Shaping a nanobody against a Bet v I family protein

How does a binder grip a surface that mixes oily side chains, exposed backbone and charged groups? It must cover nonpolar patches closely while giving buried polar atoms partners to replace the water they lose. Our target is a Bet v I/Major latex protein domain-containing protein from Asteraceae, and our binder is a nanobody. All structures and effects here come from computation, not from experiment.

Target sequence: MTIVSTEVEIFNSFPADKLFKIIANFHKLAPKAAPEIYKSITIIEGDGGVGTILSHVYGDGVPYATSKQKLDAIDVNNLCVDFTVFEGDMLSDYLDSIAHRVKISPTADGGAVYKHTTMFNCKGETKPTEDVLNQTNEGYKKVFKAIEAYILDNPDAY

Starting nanobody: EVQLVESGGGLVQPGGSLRLSCAASGRTISGFALAWYRQAPGKGRELVAGINSRGNTDYADSVKGRFTISRDNAKNTLYLQMNSLRPEDTAVYYCAATPEWTLFVEKFEEKLFQYWGQGTLVTVSS

This is the structural model for those sequences.
């Protein structure tokens, strides 16, 4: 059992508190901003706090159909959110889970850094390669940029 | 680990057909992206066809309409049906496989494939 992790940082002009609200509303924003990846994200247990379980239905071009994710921790003071993919066809025979940490840090110029850590909890000897980790990071950067563009085009979205 | 063994190559006349098989062992390939690549003499290795774990396929333009990729997860086997073969299809054909680790696979990129067979030679000649 081995954990393989990767992380990506994205610098942006949104204030940190706004970026945190965006992340808290990811389930509403992502299907609108990136429908090719996220068809729908639905709360199936809980109220959006710790312990909430979300059901993801993915777009047709994505190699996986669905997943379930649990909100493990929310730290409003440190702008950190932890969540785990604990069910889904992406886990297959190779992964017990995929854990995620999002950390937002304000910058001196009034913007923020968005840091996304992805942790693959591997069942056996087979592990994601460095190229897979890079692809994962580029993918999350692409999703973030899609949400950013959506919000800039729809400033009243929240 | 996964081992891949190709079979079905050989000499065939232009216009003929061949079916390549790739038997996988060591682990089930049901959660894998699978592909056929080929390498002609003096050329780089190129994608022929790919099929993801959901069954979505992609083909090189040069083979569309003539080749069909398929998978049989119960037999742990990948196939390539090659019809209307041309001399330019002459190459060593490789089976490739990789677990699909992430949502963000847009294309069957060679660098993402973790497992490769040793290849089978297809010669299309009069």
């Amino acid at each position: 059992m081995t954990i393989v992790s990767t992380e990506v940082e994205i610098f942006n002009s949104f204030p940190a508190d706004k970026l945190f609200k965006i992340i808290a509303n990811f389930h509403k924003l992502a299907p609108k901003a990136a429908p090719e990846i996220y068809k729908s994200i639905t709360i199936i247990e809980g109220d959006g706090g710790v312990g909430t379980i979300l059901s993801h239905v993915y777009g047709d071009g994505v190699p996986y159909a669905t997943s379930k994710q649990k909100l493990d921790a929310i730290d409003v003071n440190n702008l950190c959110v932890d969540f785990t993919v604990f069910e889904g066809d992406m886990l297959s025979d190779y992964l017990d889970s995929i854990a995620h940490r999002v950390k937002i840090s304000p910058t001196a110029d009034g913007g923020a850094v968005y840091k996304h850590t992805t942790m693959f909890n591997c069942k056996g000897e087979t592990k994601p390669t460095e190229d897979v980790l890079n692809q994962t990071n580029e993918g999350y950067k692409k999703v973030f940029k899609a949400i950013e563009a959506y919000i800039l085009d729809n400033p009243d979205a929240y | 680990e996964v081992q891949l063994v190709e079979s079905g190559g050989g000499l065939v006349q232009p216009g003929g057909s061949l079916r390549l098989s790739c038997a996988a062992s060591g682990r089930t390939i049901s959660g894998f992206a699978l592909a056929w690549y080929r390498q002609a003499p003096g050329k780089g290795r190129e994608l022929v066809a790919g099929i993801n774990s959901r069954g979505n396929t992609d083909y090189a333009d040069s083979v569309k309409g003539r080749f069909t990729i398929s998978r049989d997860n119960a037999k742990n086997t990948l196939y390539l049906q090659m019809n209307s073969l041309r001399p330019e299809d002459t190459a060593v054909y490789y089976c490739a496989a990789t677990p699909e680790w992430t949502l963000f696979v847009e294309k069957f990129e060679e660098k993402l494939f973790q497992y490769w067979g040793q290849g089978t030679l297809v010669t299309v000649s009069s």

Numbering runs sequentially along each chain rather than following an antibody scheme. Of the nanobody's binding loops, CDR1 meets the target loop around Y94, and CDR2 meets the one around P63. CDR3 reaches both, along with the target helix bearing D131 through V143. Each design is built on the best so far, the current lead.

Problem: What happens when L103->P puts a rigid ring into CDR3?

Solution: Predicted affinity rises sharply, and this design becomes the current lead. Leucine lies against target Y58, V62, Y64 and M90; proline keeps only the tyrosines. However, binder T102 gains a backbone hydrogen bond to target Y64 and contact with T136, while binder R54 reaches target D60. Proline may favor a loop shape that seats its neighbors better.

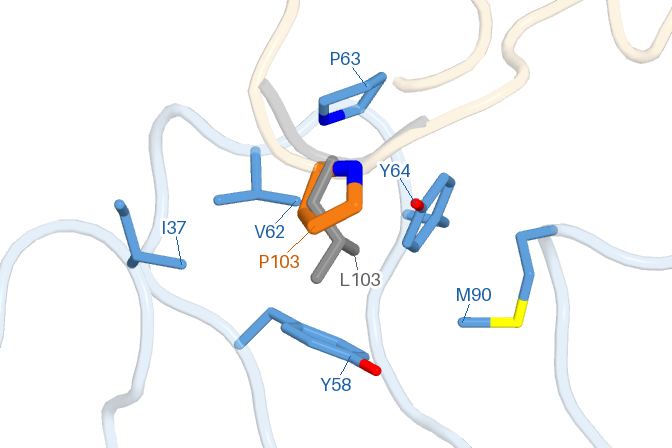
L103->P near target I37, Y58, V62, Y64 and M90, with the old side chain gray, the new one orange and target residues blue. In every panel, a dashed line is a polar contact in that particular model; a bond that most other predictions lack is treated as absent in the text.

Problem: What does E100->N do by exchanging a CDR3 acid for a shorter, neutral amide?

Solution: The design comes out far behind in the prediction. Glutamate rests on target P63 and Y64, whereas the asparagine variant has no reliable placement. No salt bridge is at stake, and the contacts do not explain the loss.

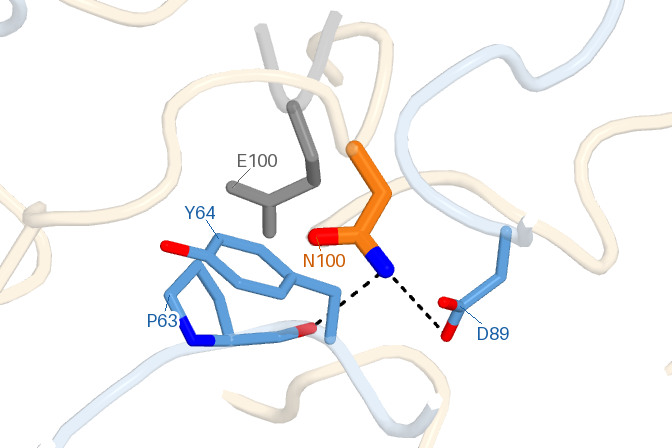
E100->N beside target P63, Y64 and D89.

Problem: How does trimming a CDR1 side chain with T28->A affect the design?

Solution: Predicted affinity is about level, and the current lead stays. Threonine only grazes target D93 and Y94, and alanine still grazes Y94. So peripheral a side chain probably contributes little.

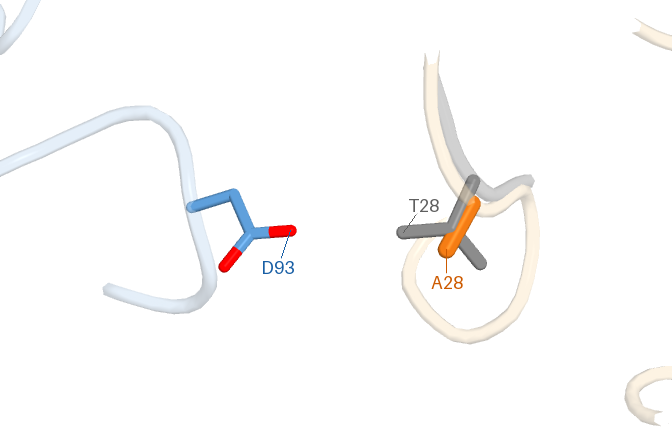
T28->A near target D93.

Problem: What follows from F104->T, a small polar residue replacing a CDR3 aromatic?

Solution: Predicted affinity falls steeply. Phenylalanine nestles among target I37, T136, G139, Y140 and V143, and with threonine the complex becomes uncertain. Glycine leaves room on a helix surface, which a ring can plausibly fill and threonine cannot.

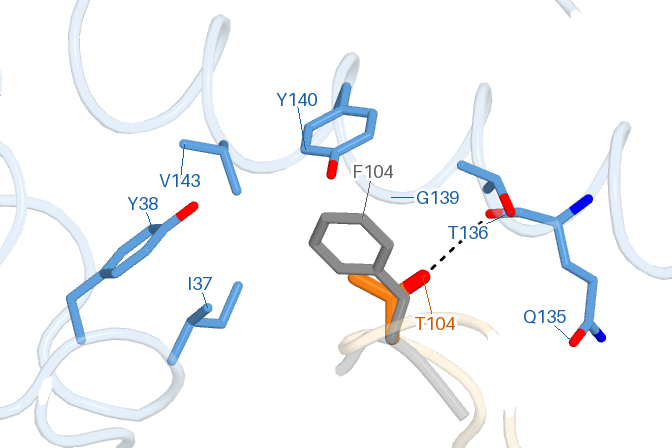
F104->T among target I37, T136, G139, Y140 and V143.

Problem: How do R27->Y in CDR1 and P103->V and Y115->R in CDR3 fare together?

Solution: They land far behind in the prediction, without a dependable binding arrangement. In the current lead, binder R27 touches target Y94, binder P103 meets target Y58 and Y64, and binder Y115 hydrogen-bonds to target T126. Losing proline's constraint may matter, but the effects cannot be separated.

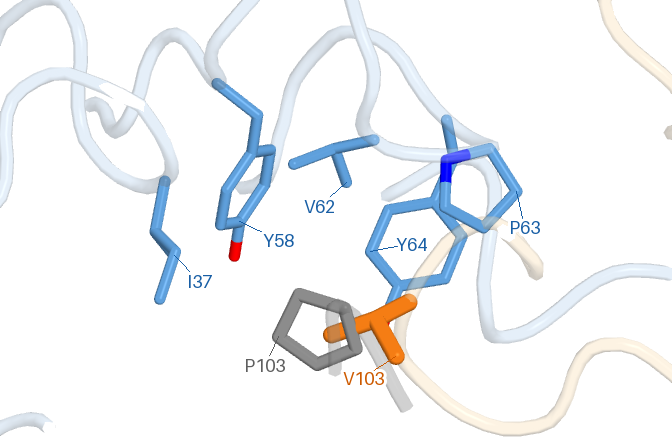
P103->V laid onto the earlier design's pose, near target I37, Y58 and Y64.

Problem: What about F32->M in CDR1 combined with E100->N and E106->T in CDR3?

Solution: This design comes out ahead in the prediction, and all three substitutions enter the current lead. Methionine preserves the contact with target Y94, and asparagine those with P63 and Y64. Threonine reaches target G61, where binder E106 had no stable partner. Binder T28, W101 and Y115 gain contact with target D93, F120 and T126, respectively, although binder T102 loses its links to target Y64 and T136.

Notice that E100->N, costly alone, is accommodated here. Its effect evidently depends on its companions, and no single substitution earns the credit.

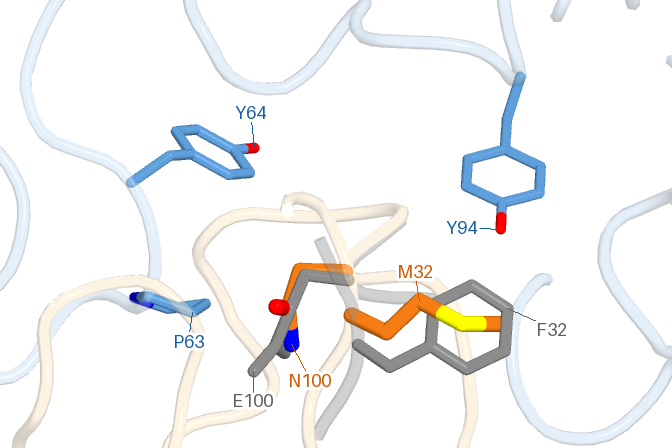
E100->N and F32->M beside target P63, Y64 and Y94.

Problem: Where do R27->E in CDR1 and P103->A and F104->V in CDR3 take us?

Solution: Predicted affinity falls a long way, and no convincing complex emerges. The charge is reversed at binder R27, which hydrogen-bonds to the backbone of target D93. The proline beside target Y58 and Y64 also goes, as does the ring against the helix. Any of these could contribute.

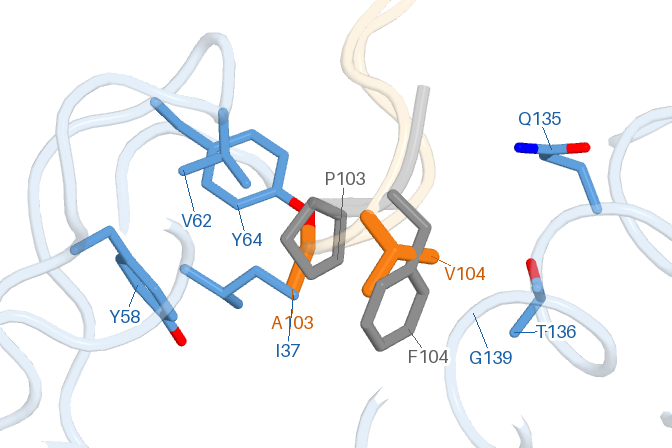
F104->V and P103->A near target I37, Y58, Y64, T136 and G139.

Problem: Suppose each binding loop changes, through M32->W, R54->V and P99->Y. What results?

Solution: The prediction puts this design far behind, with its placement unresolved. Binder R54 hydrogen-bonds to the backbone of target G59, V62 and Y64, which a valine side chain cannot do. Binder M32 and P99 both adjoin target Y94, so larger rings might also crowd that spot.

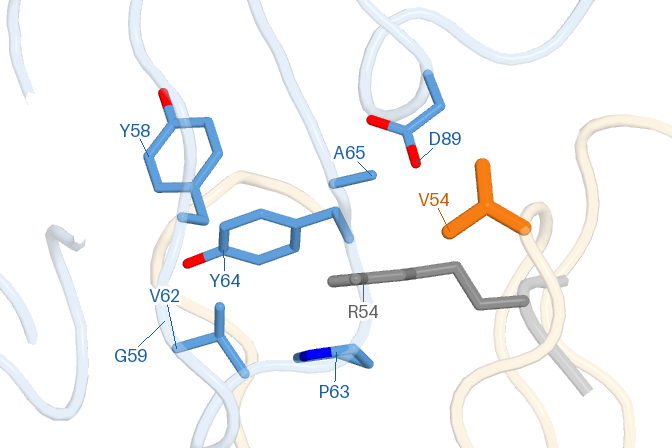
R54->V near target G59, V62, P63, Y64 and A65.

Problem: What if three asparagines change, with N52->Y and N56->S in CDR2 and N100->Y in CDR3?

Solution: A large fall in predicted affinity follows, and the modelled orientation is unreliable. Binder N52 and N100 both sit against target P63, while binder N56 only skims that loop. The tyrosines may be too bulky, though neither is tested alone.

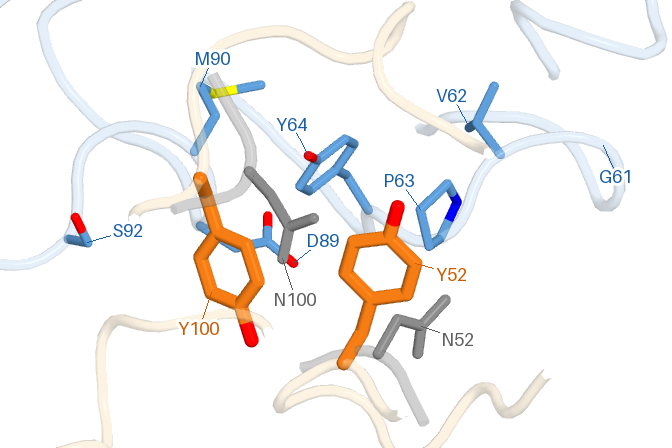
N100->Y and N52->Y around target V62, P63 and Y64.

Problem: What does A33->T do by adding a hydroxyl and a methyl in CDR1?

Solution: Predicted affinity rises, and the substitution joins the current lead. Alanine has no consistent target contact, and threonine just brushes P63. Binder T106 gains target V62, while binder T28 loses its interactions with target D93 and Y94, and binder V105 leaves target Q135. The loops may settle differently, but these contacts do not clearly explain the gain.

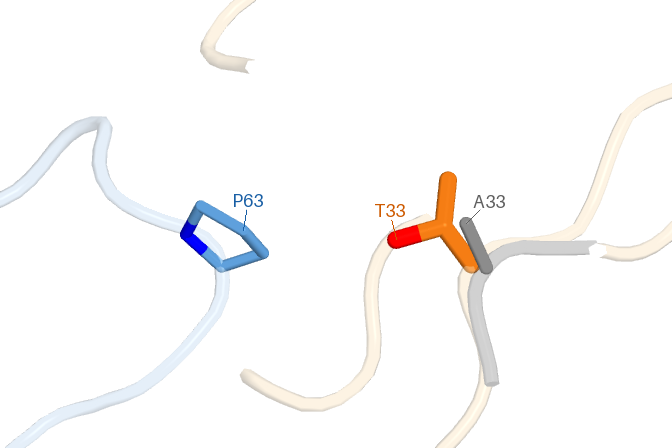
A33->T beside target P63.

Problem: How does the design respond to S53->V in CDR2 with K111->L and L112->N in CDR3?

Solution: It comes out far behind in the prediction. Valine loses serine's hydrogen bond to the backbone of target P63. Binder position 111 retains only faint contact with target D131, and position 112, formerly against target D131, V132 and Q135, merely skims Q135. Gains elsewhere, including a salt bridge from binder R54 to target D60, apparently cannot compensate.

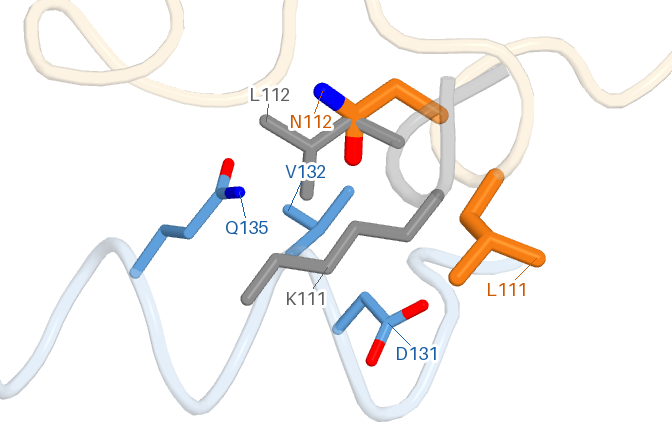
L112->N and K111->L near target D131, V132 and Q135.

Problem: What comes of T33->W in CDR1 alongside T102->S and T106->E in CDR3?

Solution: Predicted affinity falls heavily, leaving no trustworthy structure to inspect. In the current lead, binder T102 hydrogen-bonds to target T136, and binder T106 touches target G61 and V62. Serine retains a hydroxyl, so tryptophan's bulk near target P63 or the restored charge may matter more, but that is conjecture.

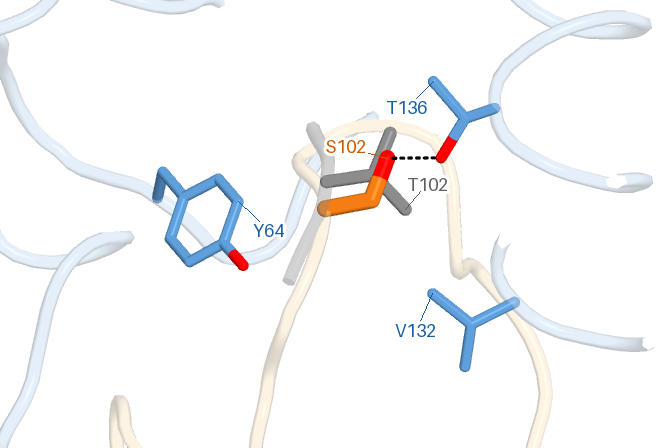
T102->S near target Y64, V132 and T136.

Problem: What is the effect of R54->G alone in CDR2?

Solution: The design ends far behind in the prediction. Arginine hydrogen-bonds to the backbone of target G59, V62 and Y64 and lies along D60, P63, Y64 and A65. Glycine scarcely reaches P63, and binder T106 loses target V62. Arginine's reach and hydrogen-bond donors appear well matched to this loop's exposed backbone.

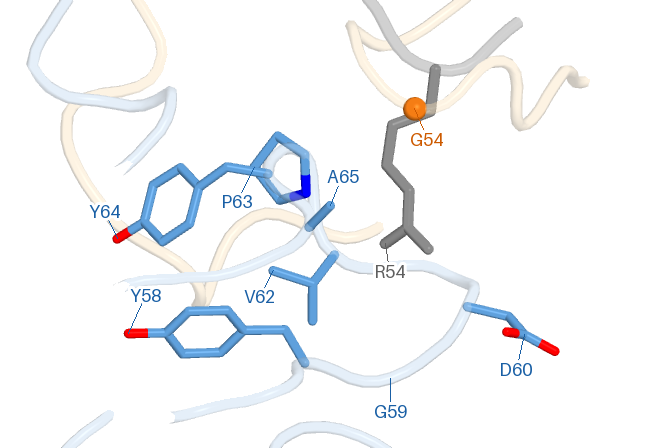
R54->G beside target G59, D60, V62, P63, Y64 and A65.

Problem: What should we expect from N52->L in CDR2 with N100->D and W101->P in CDR3?

Solution: Predicted affinity falls markedly, and the nanobody finds no well-defined position. Binder W101 spans target Y94, L95, F120, T126, K127, P128 and V132, a surface proline could hardly cover. That is a likely cause, although the other substitutions also alter the chemistry beside target P63.

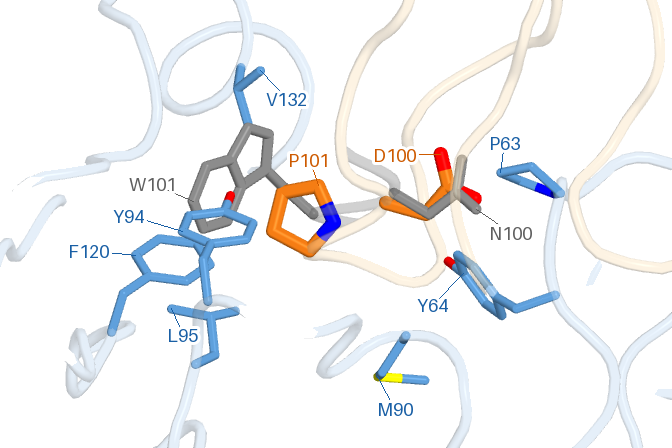
W101->P and N100->D near target P63, Y64, Y94, L95, F120 and V132.

Problem: How do R27->N, N52->M and F104->H, one in each binding loop, compare with the current lead?

Solution: Together they come out far behind in the prediction. Asparagine keeps target Y94 but loses the hydrogen bond to D93, and methionine adds target V62 to P63. Histidine abandons the helix patch and only brushes target G61 and V62, while binder R54 and T106 lose contacts along that loop. The vacated patch is a plausible cause, consistent with F104->T.

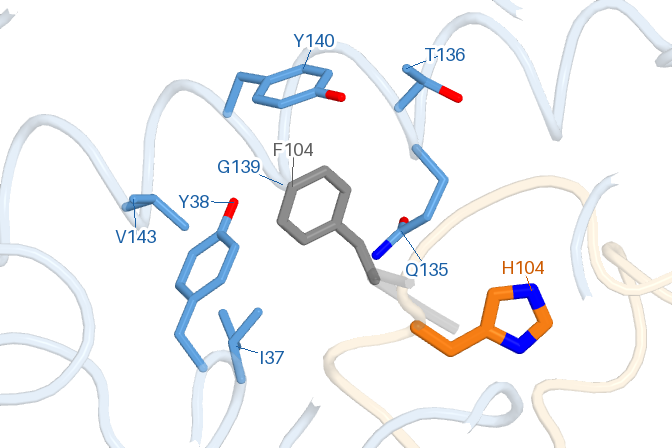
F104->H with target I37, Q135, T136, G139, Y140 and V143.

Problem: What happens when N100->V places a branched, nonpolar residue in CDR3?

Solution: Predicted affinity falls sharply. Asparagine rests against target P63 and Y64, but the valine variant cannot be placed with confidence. Branching close to the backbone might disturb the loop, though the contacts leave the cause open.

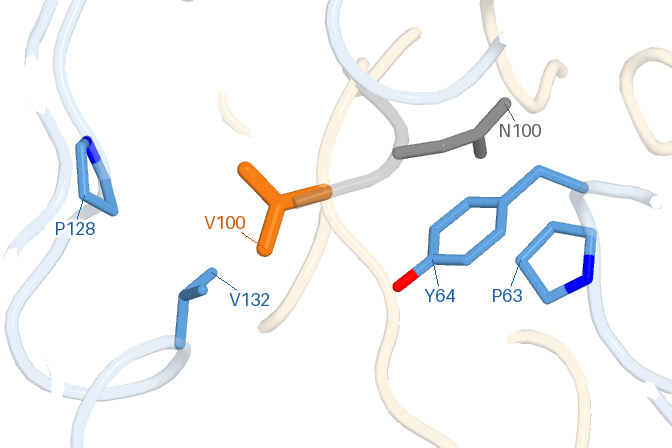
N100->V laid onto the earlier design's pose, near target P63, Y64, P128 and V132.

The best design overall carries L103->P, F32->M, E100->N, E106->T and A33->T. It comes out far ahead of the start in the prediction, with a confidently modelled interface.

Final nanobody: EVQLVESGGGLVQPGGSLRLSCAASGRTISGMTLAWYRQAPGKGRELVAGINSRGNTDYADSVKGRFTISRDNAKNTLYLQMNSLRPEDTAVYYCAATPNWTPFVTKFEEKLFQYWGQGTLVTVSS

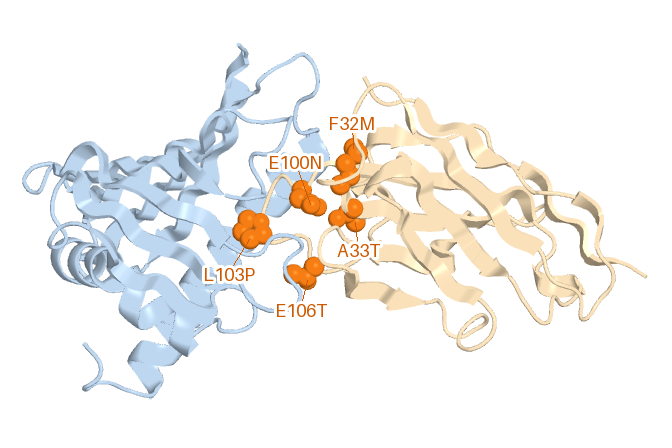
The whole final complex, with the target pale blue, the binder pale orange and side chains that differ from the start as orange spheres.

What, then, does this target want? The predictions favor arginine at binder position 54 to hydrogen-bond with the target loop around P63, and phenylalanine at binder position 104 to cover the nonpolar patch around target G139. They also favor proline at binder position 103, against target Y58 and Y64, and threonine at binder position 33. Single substitutions support each choice.

The broad ring of binder W101, the nonpolar L112, and the hydrogen-bonding R27 and S53 also appear to carry the interface, though they change only in combinations. Binder M32, N100 and T106 are favored as a set. The predictions argue against shrinking binder R54 or F104, against the combinations that add bulky aromatics beside target P63 or Y94, and against changing binder position 100 without regard to its surroundings.